The target is a DUF4911 domain-containing protein from Desulfuromonadia.

Target sequence: MIEQGEITRYFQLERRDLVYLKFIVEAYEGLATLSTADRERGIVVISYHRHFAEDLDALLTALGTEIALQEVTGMENLLHA

Starting antibody Fv, with the heavy chain (HC) and light chain (LC) each numbered sequentially: VH: QVQLQESGPGLVKPSETLSLTCTVSGFIIRKHFWHWVRQAPGKGLEWLGVILFRGVTFYNTPFTSRLTISVDTSKNQFSLKLSSVTAADTAVYYCARSSSRGLLHWGQGTLVTVSS VL: EIVLTQSPDFQSVTPKEKVTITCRASQSVLSYLHWYQQKPDQSPKLLIKHASTLQSGIPSRFSGSGSGTDFTLTINSLEAEDAATYYCQQSLLVPSTFGQGTKLEIK

Predicted complex (target, then binder):
């Protein structure tokens, strides 16, 4: 069951940066959760409540200056392939 | 145009707290990662720590009990406090911004001397 | 903690020579190794990021290579203004660490 107000976004990055991304995001307790959707393709899922949208956007912008982080769309279709 | 400028007292007495501020222009402070690095006279560079969005910090191991890095978003500044200083803490202190995980933008550095 | 060991500590060099400086990490840092130049009384300047990527504005006589534990900074035709101290830095793990430095002087 998807909770009302939960936002889910998918990102692709270099596999070598997955550990770093996880380390940084998890340092922000309660802000967002991160899981790996496709380790080989370097696709992660970041989920957060909409009340934290400005904070999450700022964090992701800052992370984008540190690692190559590309938001992806249409992940439902990719996961069913 | 990015500029980082360290400021604070150049002389600190032993056992007191060293306090420095880095004033940032050209970037919104909450959107980047901000570092402190120091260099004792005639010595190499020593990474002290980094502050991230919402005040998350990581410190170099020897400094975890004495070092505090903080941010003031309203002033676009971040700061360093190092408690219980000794002569070994005499150094040039640099603030820096990372990009692609390298330290791309540096302040000019400020010498802090710990002496009676 | 990852220790970076540079070699040599000091080198006196003649202009136009090729100069090689090495950095060895105590464990793999993948390609998260950066090189800095620091002239007397100046802030460090980023030369090479990610082992081999030349930072914008840096002369092409500078190059970097390596991955894992063994890295090299090369100056292919030394200029007088290249007299400086050079540092490597790893950014794979916290705490980030620097090598001890390599000082280049002009003969």

All structures and outcomes described here are computed predictions rather than measurements.

## Trial 1: HC R101L

HC R101L, in CDR-H3, makes a far poorer predicted binder than the start. The arginine forms a salt bridge with target D17 and lies against Y20, E66 and I67. With leucine, the model cannot place the antibody reliably, probably because a shorter, uncharged side chain cannot serve this acidic patch. Arginine stays.

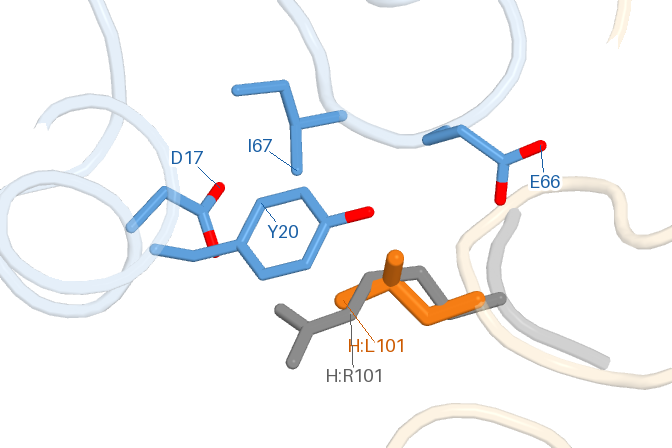
HC R101L with target D17, Y20, E66 and I67, showing the old side chain in gray, the new one in orange and target residues in blue. These views use one predicted model apiece and draw its polar contacts as dashes; the description keeps to bonds found in a majority of the models.

## Trial 2: HC K31N

The predicted effect of HC K31N, in CDR-H1, is positive. Lysine only grazes target A58, T61, A62 and T65, whereas asparagine settles against T61. A compact side chain may suit this helix surface better than a long, flexible one. The variant becomes the best design so far.

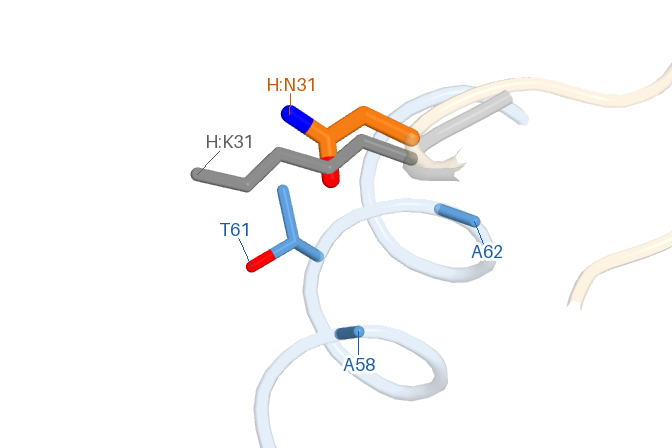
HC K31N beside target A58, T61 and A62.

## Trial 3: HC N31S

With HC N31S, the antibody is less likely to bind, by the model. Asparagine's packing against target T61 gives way to faint contact with T61, A62 and T65. Serine may be too small for the space, and asparagine is retained.

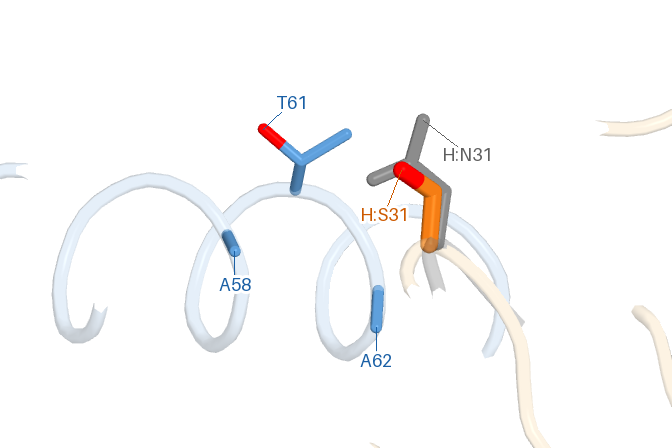
HC N31S beside target A58, T61 and A62.

## Trial 4: HC R30Y/S98R

HC R30Y/S98R has a strongly negative predicted effect and is dropped. Beforehand, HC R30 in CDR-H1 skims target E54, D55, A58 and A62, while HC S98 in CDR-H3 hydrogen-bonds to target E66. Afterward, no dependable binding arrangement emerges. Arginine might crowd the serine's site, but either mutation could be responsible.

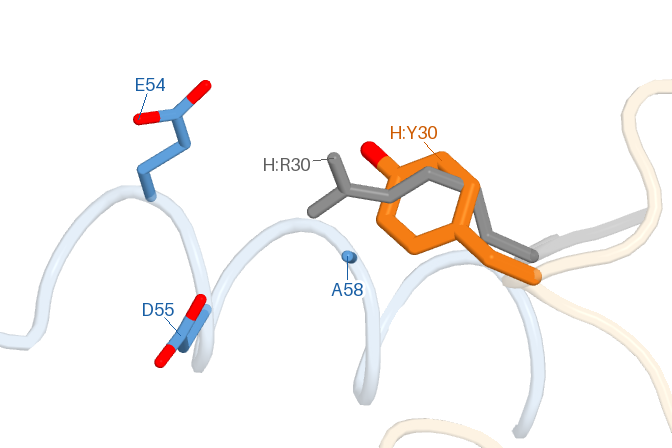
HC R30Y, overlaid on the earlier design's pose, with target E54, D55 and A58.

## Trial 5: HC S99H

HC S99H, in CDR-H3, leaves predicted binding about the same. Serine hardly reaches target T65 and E66, while histidine rests against T65 and adds a backbone hydrogen bond with E66. However, HC H32 loses its packing against target T65, which may cancel the gain. Serine stays.

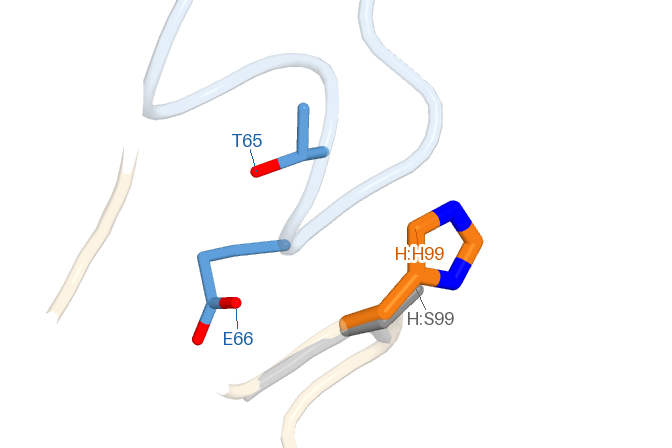
HC S99H with target T65 and E66.

## Trial 6: LC V94P

LC V94P, in CDR-L3, makes a far better predicted binder and is carried forward. Both valine and proline contact target F23. The difference appears next door, where LC L93 now packs against target V19, Y20 and F23. Proline restricts the backbone, so it plausibly holds the loop in a shape that presents this leucine to the helix.

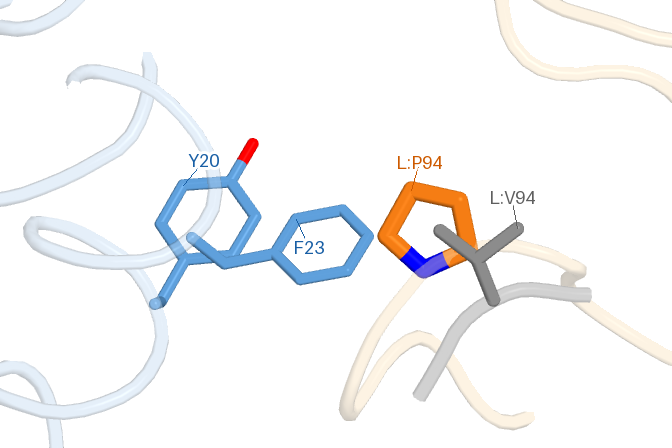
LC V94P with target Y20 and F23.

## Trial 7: HC N31D

The predicted effect of HC N31D is roughly neutral, so asparagine remains. Aspartate gives up close packing against target T61 and merely brushes T61, A62 and T65, while HC F53 gains contact with target L59. Serine lost the same packing and fared worse, so size may matter more than that contact: aspartate has nearly asparagine's shape.

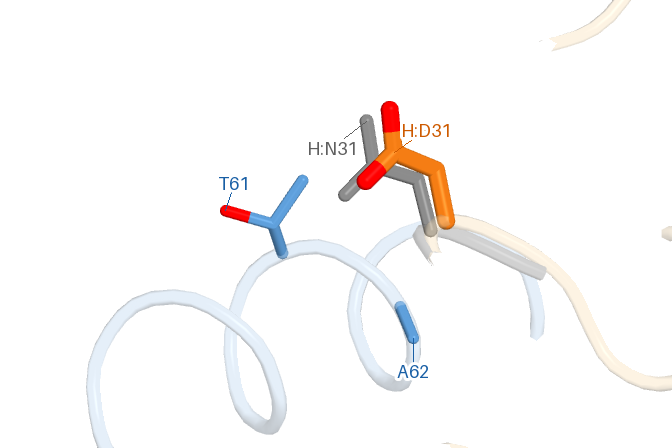
HC N31D beside target T61 and A62.

## Trial 8: LC H50A

With LC H50A, in CDR-L2, the antibody is about as likely to bind, by the model. Histidine makes only glancing contact with target R16, and alanine has no consistent partner. The ring seems to contribute little, and the mutation is not adopted.

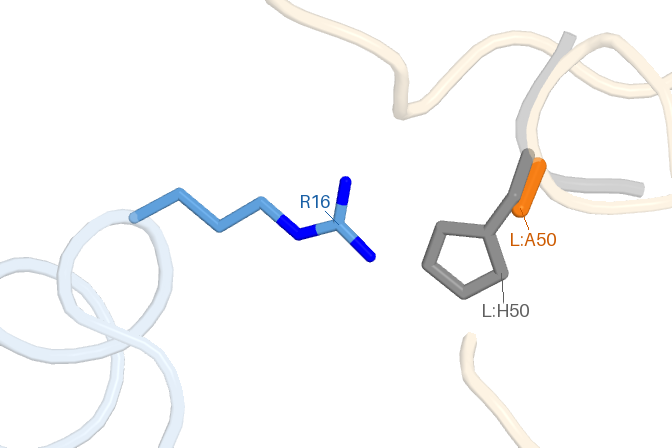
LC H50A near target R16.

## Trial 9: HC F58I

HC F58I, in CDR-H2, gives a poorer predicted binder than the best design so far. Phenylalanine spans target F23 and I24, but isoleucine reaches only F23. Both side chains are hydrophobic, which suggests that this patch needs the breadth of the ring. Phenylalanine is kept.

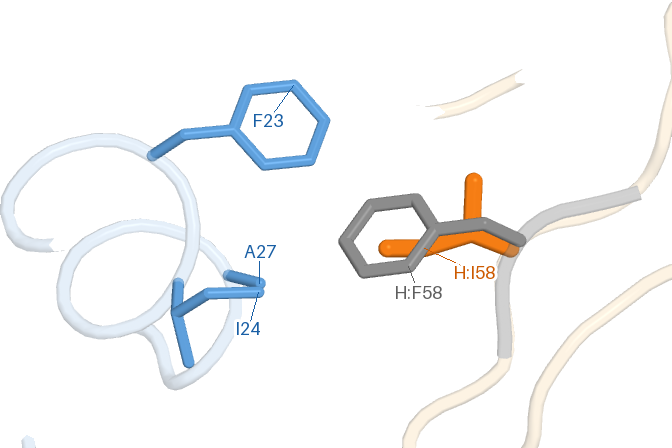
HC F58I with target F23, I24 and A27.

## Trial 10: HC F33Y

HC F33Y, in CDR-H1, makes the antibody far less likely to bind, by the model, and is discarded. Phenylalanine nestles among target I24, A62, L63 and E66, while the tyrosine variant cannot be positioned with confidence. Tyrosine adds just a hydroxyl, but burying that polar group in a close, largely nonpolar site could be costly.

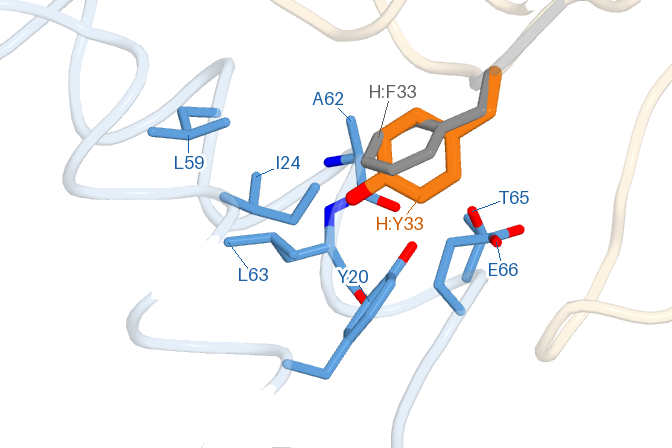
HC F33Y, overlaid on the earlier design's pose, with target Y20, I24, L59, A62, L63, T65 and E66.

## Trial 11: HC F53P/R54G

The predicted effect of HC F53P/R54G, in CDR-H2, is positive, and both mutations join the best design so far. Proline preserves the backbone hydrogen bond to target Y28 and shifts the packing from Y28, D55 and A58 to A58, L59 and A62. Glycine surrenders arginine's salt bridge with target D55.

Elsewhere, HC F33 trades target I24 for L59, HC R101 gains a backbone hydrogen bond with target E66, and LC L93 loses target V19. The smaller pair may let the loop sit more snugly, though neither mutation can be credited alone.

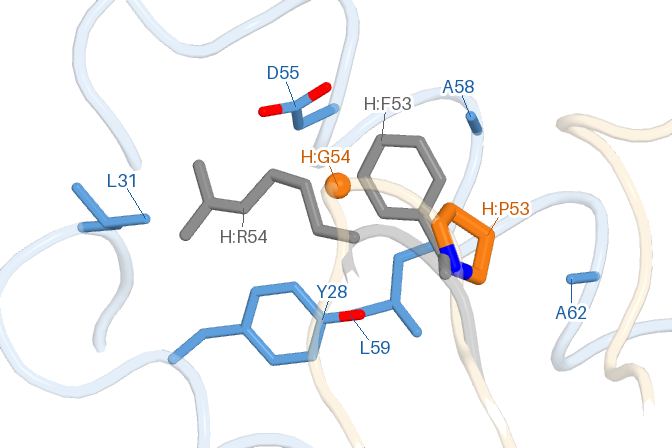
HC F53P/R54G with target Y28, L31, D55, A58, L59 and A62.

## Trial 12: HC S98G

HC S98G yields a much poorer predicted binder. Serine's hydrogen bond to target E66 disappears, along with the backbone bond between HC S100 and target T65. HC P53 and F58 also lose target A62 and I24, respectively. Neighboring CDR-H3 residues find new contacts with target Y20 and E66, apparently without compensating. Serine may anchor the loop, and it stays.

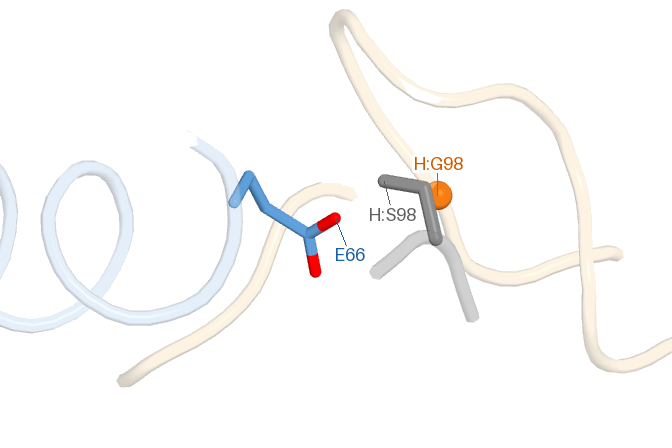
HC S98G beside target E66.

## Trial 13: HC N31F/R101D

For HC N31F/R101D, the predicted effect is strongly negative, and neither mutation is kept. Position 31 switches from target T61 to A58, while aspartate holds none of arginine's contacts with target D17, Y20 and E66. Target Y20 exchanges LC L93 for LC Y32, and HC F58 loses target I24. Repulsion from the acidic patch is a plausible cause, although the phenylalanine may contribute too.

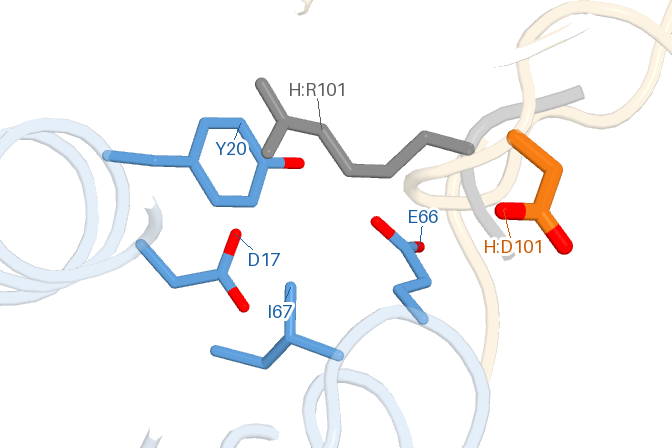
HC R101D with target D17, Y20, E66 and I67.

## Trial 14: HC S98Q

By the model, HC S98Q is far less likely to bind, so it is set aside. Glutamine retains a hydrogen bond to target E66, packs against it and adds a bond to Y20. Target E66 also gains a backbone hydrogen bond with HC S100 but loses contact with HC F33. These contacts do not readily explain so large a drop; perhaps only a small polar residue fits comfortably.

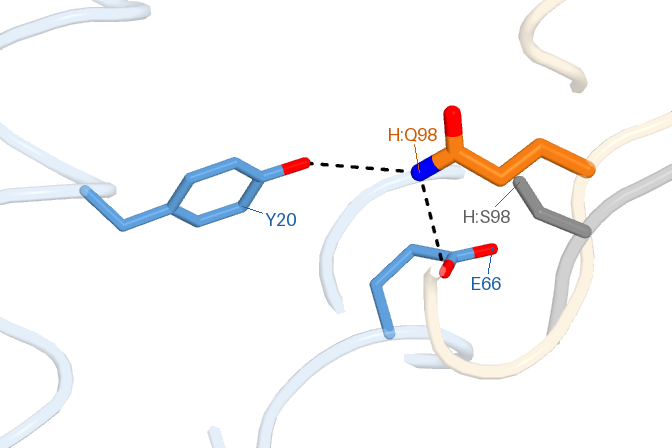
HC S98Q with target Y20 and E66.

## Trial 15: HC L52I

HC L52I, in CDR-H2, is a comparable predicted binder. Leucine lies against target I24, whereas isoleucine meets Y28, and LC L93 regains target V19. One hydrophobic contact appears to substitute for another, and the design keeps leucine.

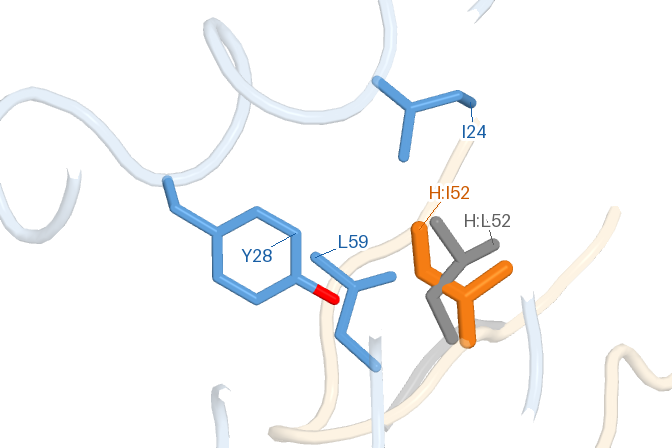
HC L52I with target I24, Y28 and L59.

## Trial 16: HC S99Y

Predicted binding is essentially unchanged by HC S99Y. Tyrosine leans on target T65, where serine only skirts T65 and E66. As with histidine, a ring seems to fit here without adding much, so serine remains.

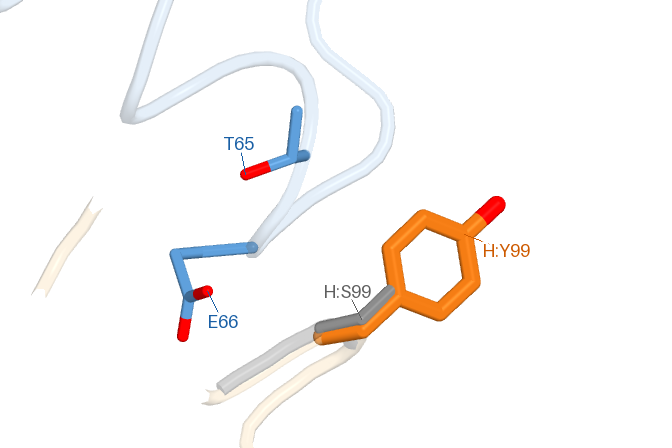
HC S99Y with target T65 and E66.

## Trial 17: HC H32I/LC P94F

HC H32I/LC P94F produces a poorer predicted binder and is not retained. Either residue at HC position 32 has only marginal contact with target A62 and T65. LC F94 keeps target F23 and adds I24, while HC F33 loses target L59. Losing proline's restraint may outweigh the added contact, but the two mutations' effects cannot be separated.

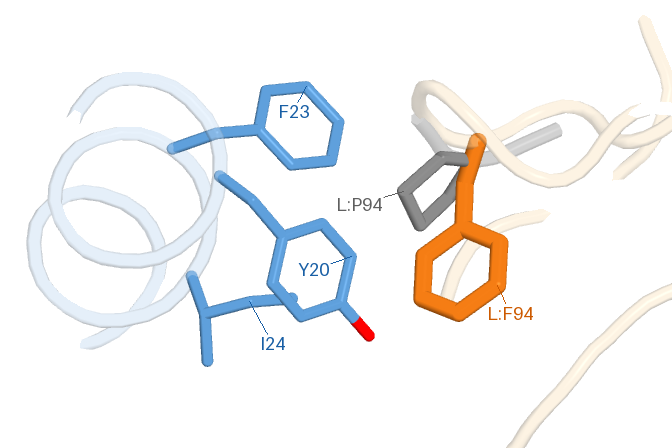
LC P94F with target Y20, F23 and I24.

## The overall best design

The overall best design carries HC K31N/F53P/R54G and LC V94P. It is a far better predicted binder than the start, with a confidently modelled interface.

Final sequence: VH: QVQLQESGPGLVKPSETLSLTCTVSGFIIRNHFWHWVRQAPGKGLEWLGVILPGGVTFYNTPFTSRLTISVDTSKNQFSLKLSSVTAADTAVYYCARSSSRGLLHWGQGTLVTVSS VL: EIVLTQSPDFQSVTPKEKVTITCRASQSVLSYLHWYQQKPDQSPKLLIKHASTLQSGIPSRFSGSGSGTDFTLTINSLEAEDAATYYCQQSLLPPSTFGQGTKLEIK

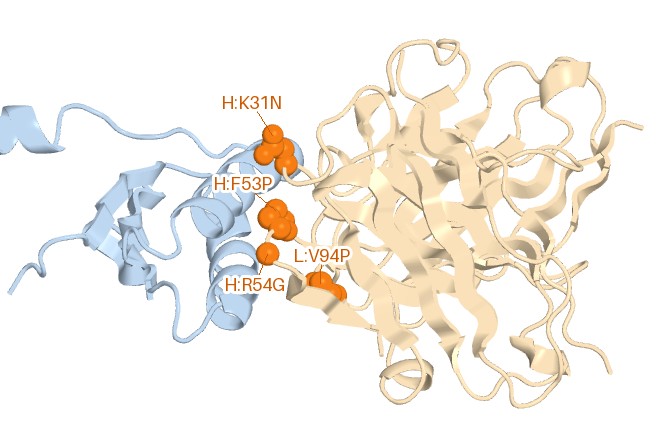
The final complex, with the target in pale blue, the antibody in pale orange and side chains that differ from the start as orange spheres.

## What this target wants

The predictions favor hydrophobic coverage of the target's helices. That means phenylalanine at HC 33 against target L59, A62 and L63, another at HC 58 across target F23 and I24, and leucine or isoleucine at HC 52. Around the target's acidic D17 and E66, they favor a long, positive arginine at HC 101 and a small, hydrogen-bonding serine at HC 98.

Loop shape appears to matter as well. The model prefers proline at LC 94, with LC L93 against target Y20 and F23, the proline and glycine pair at HC 53 and 54, and asparagine or aspartate at HC 31. HC 99 and LC 50 tolerate the substitutions tried.

The predictions argue against removing the arginine at HC 101, adding a hydroxyl at HC 33, losing the ring at HC 58, or making HC 98 smaller or larger, even when the replacement offers extra contacts.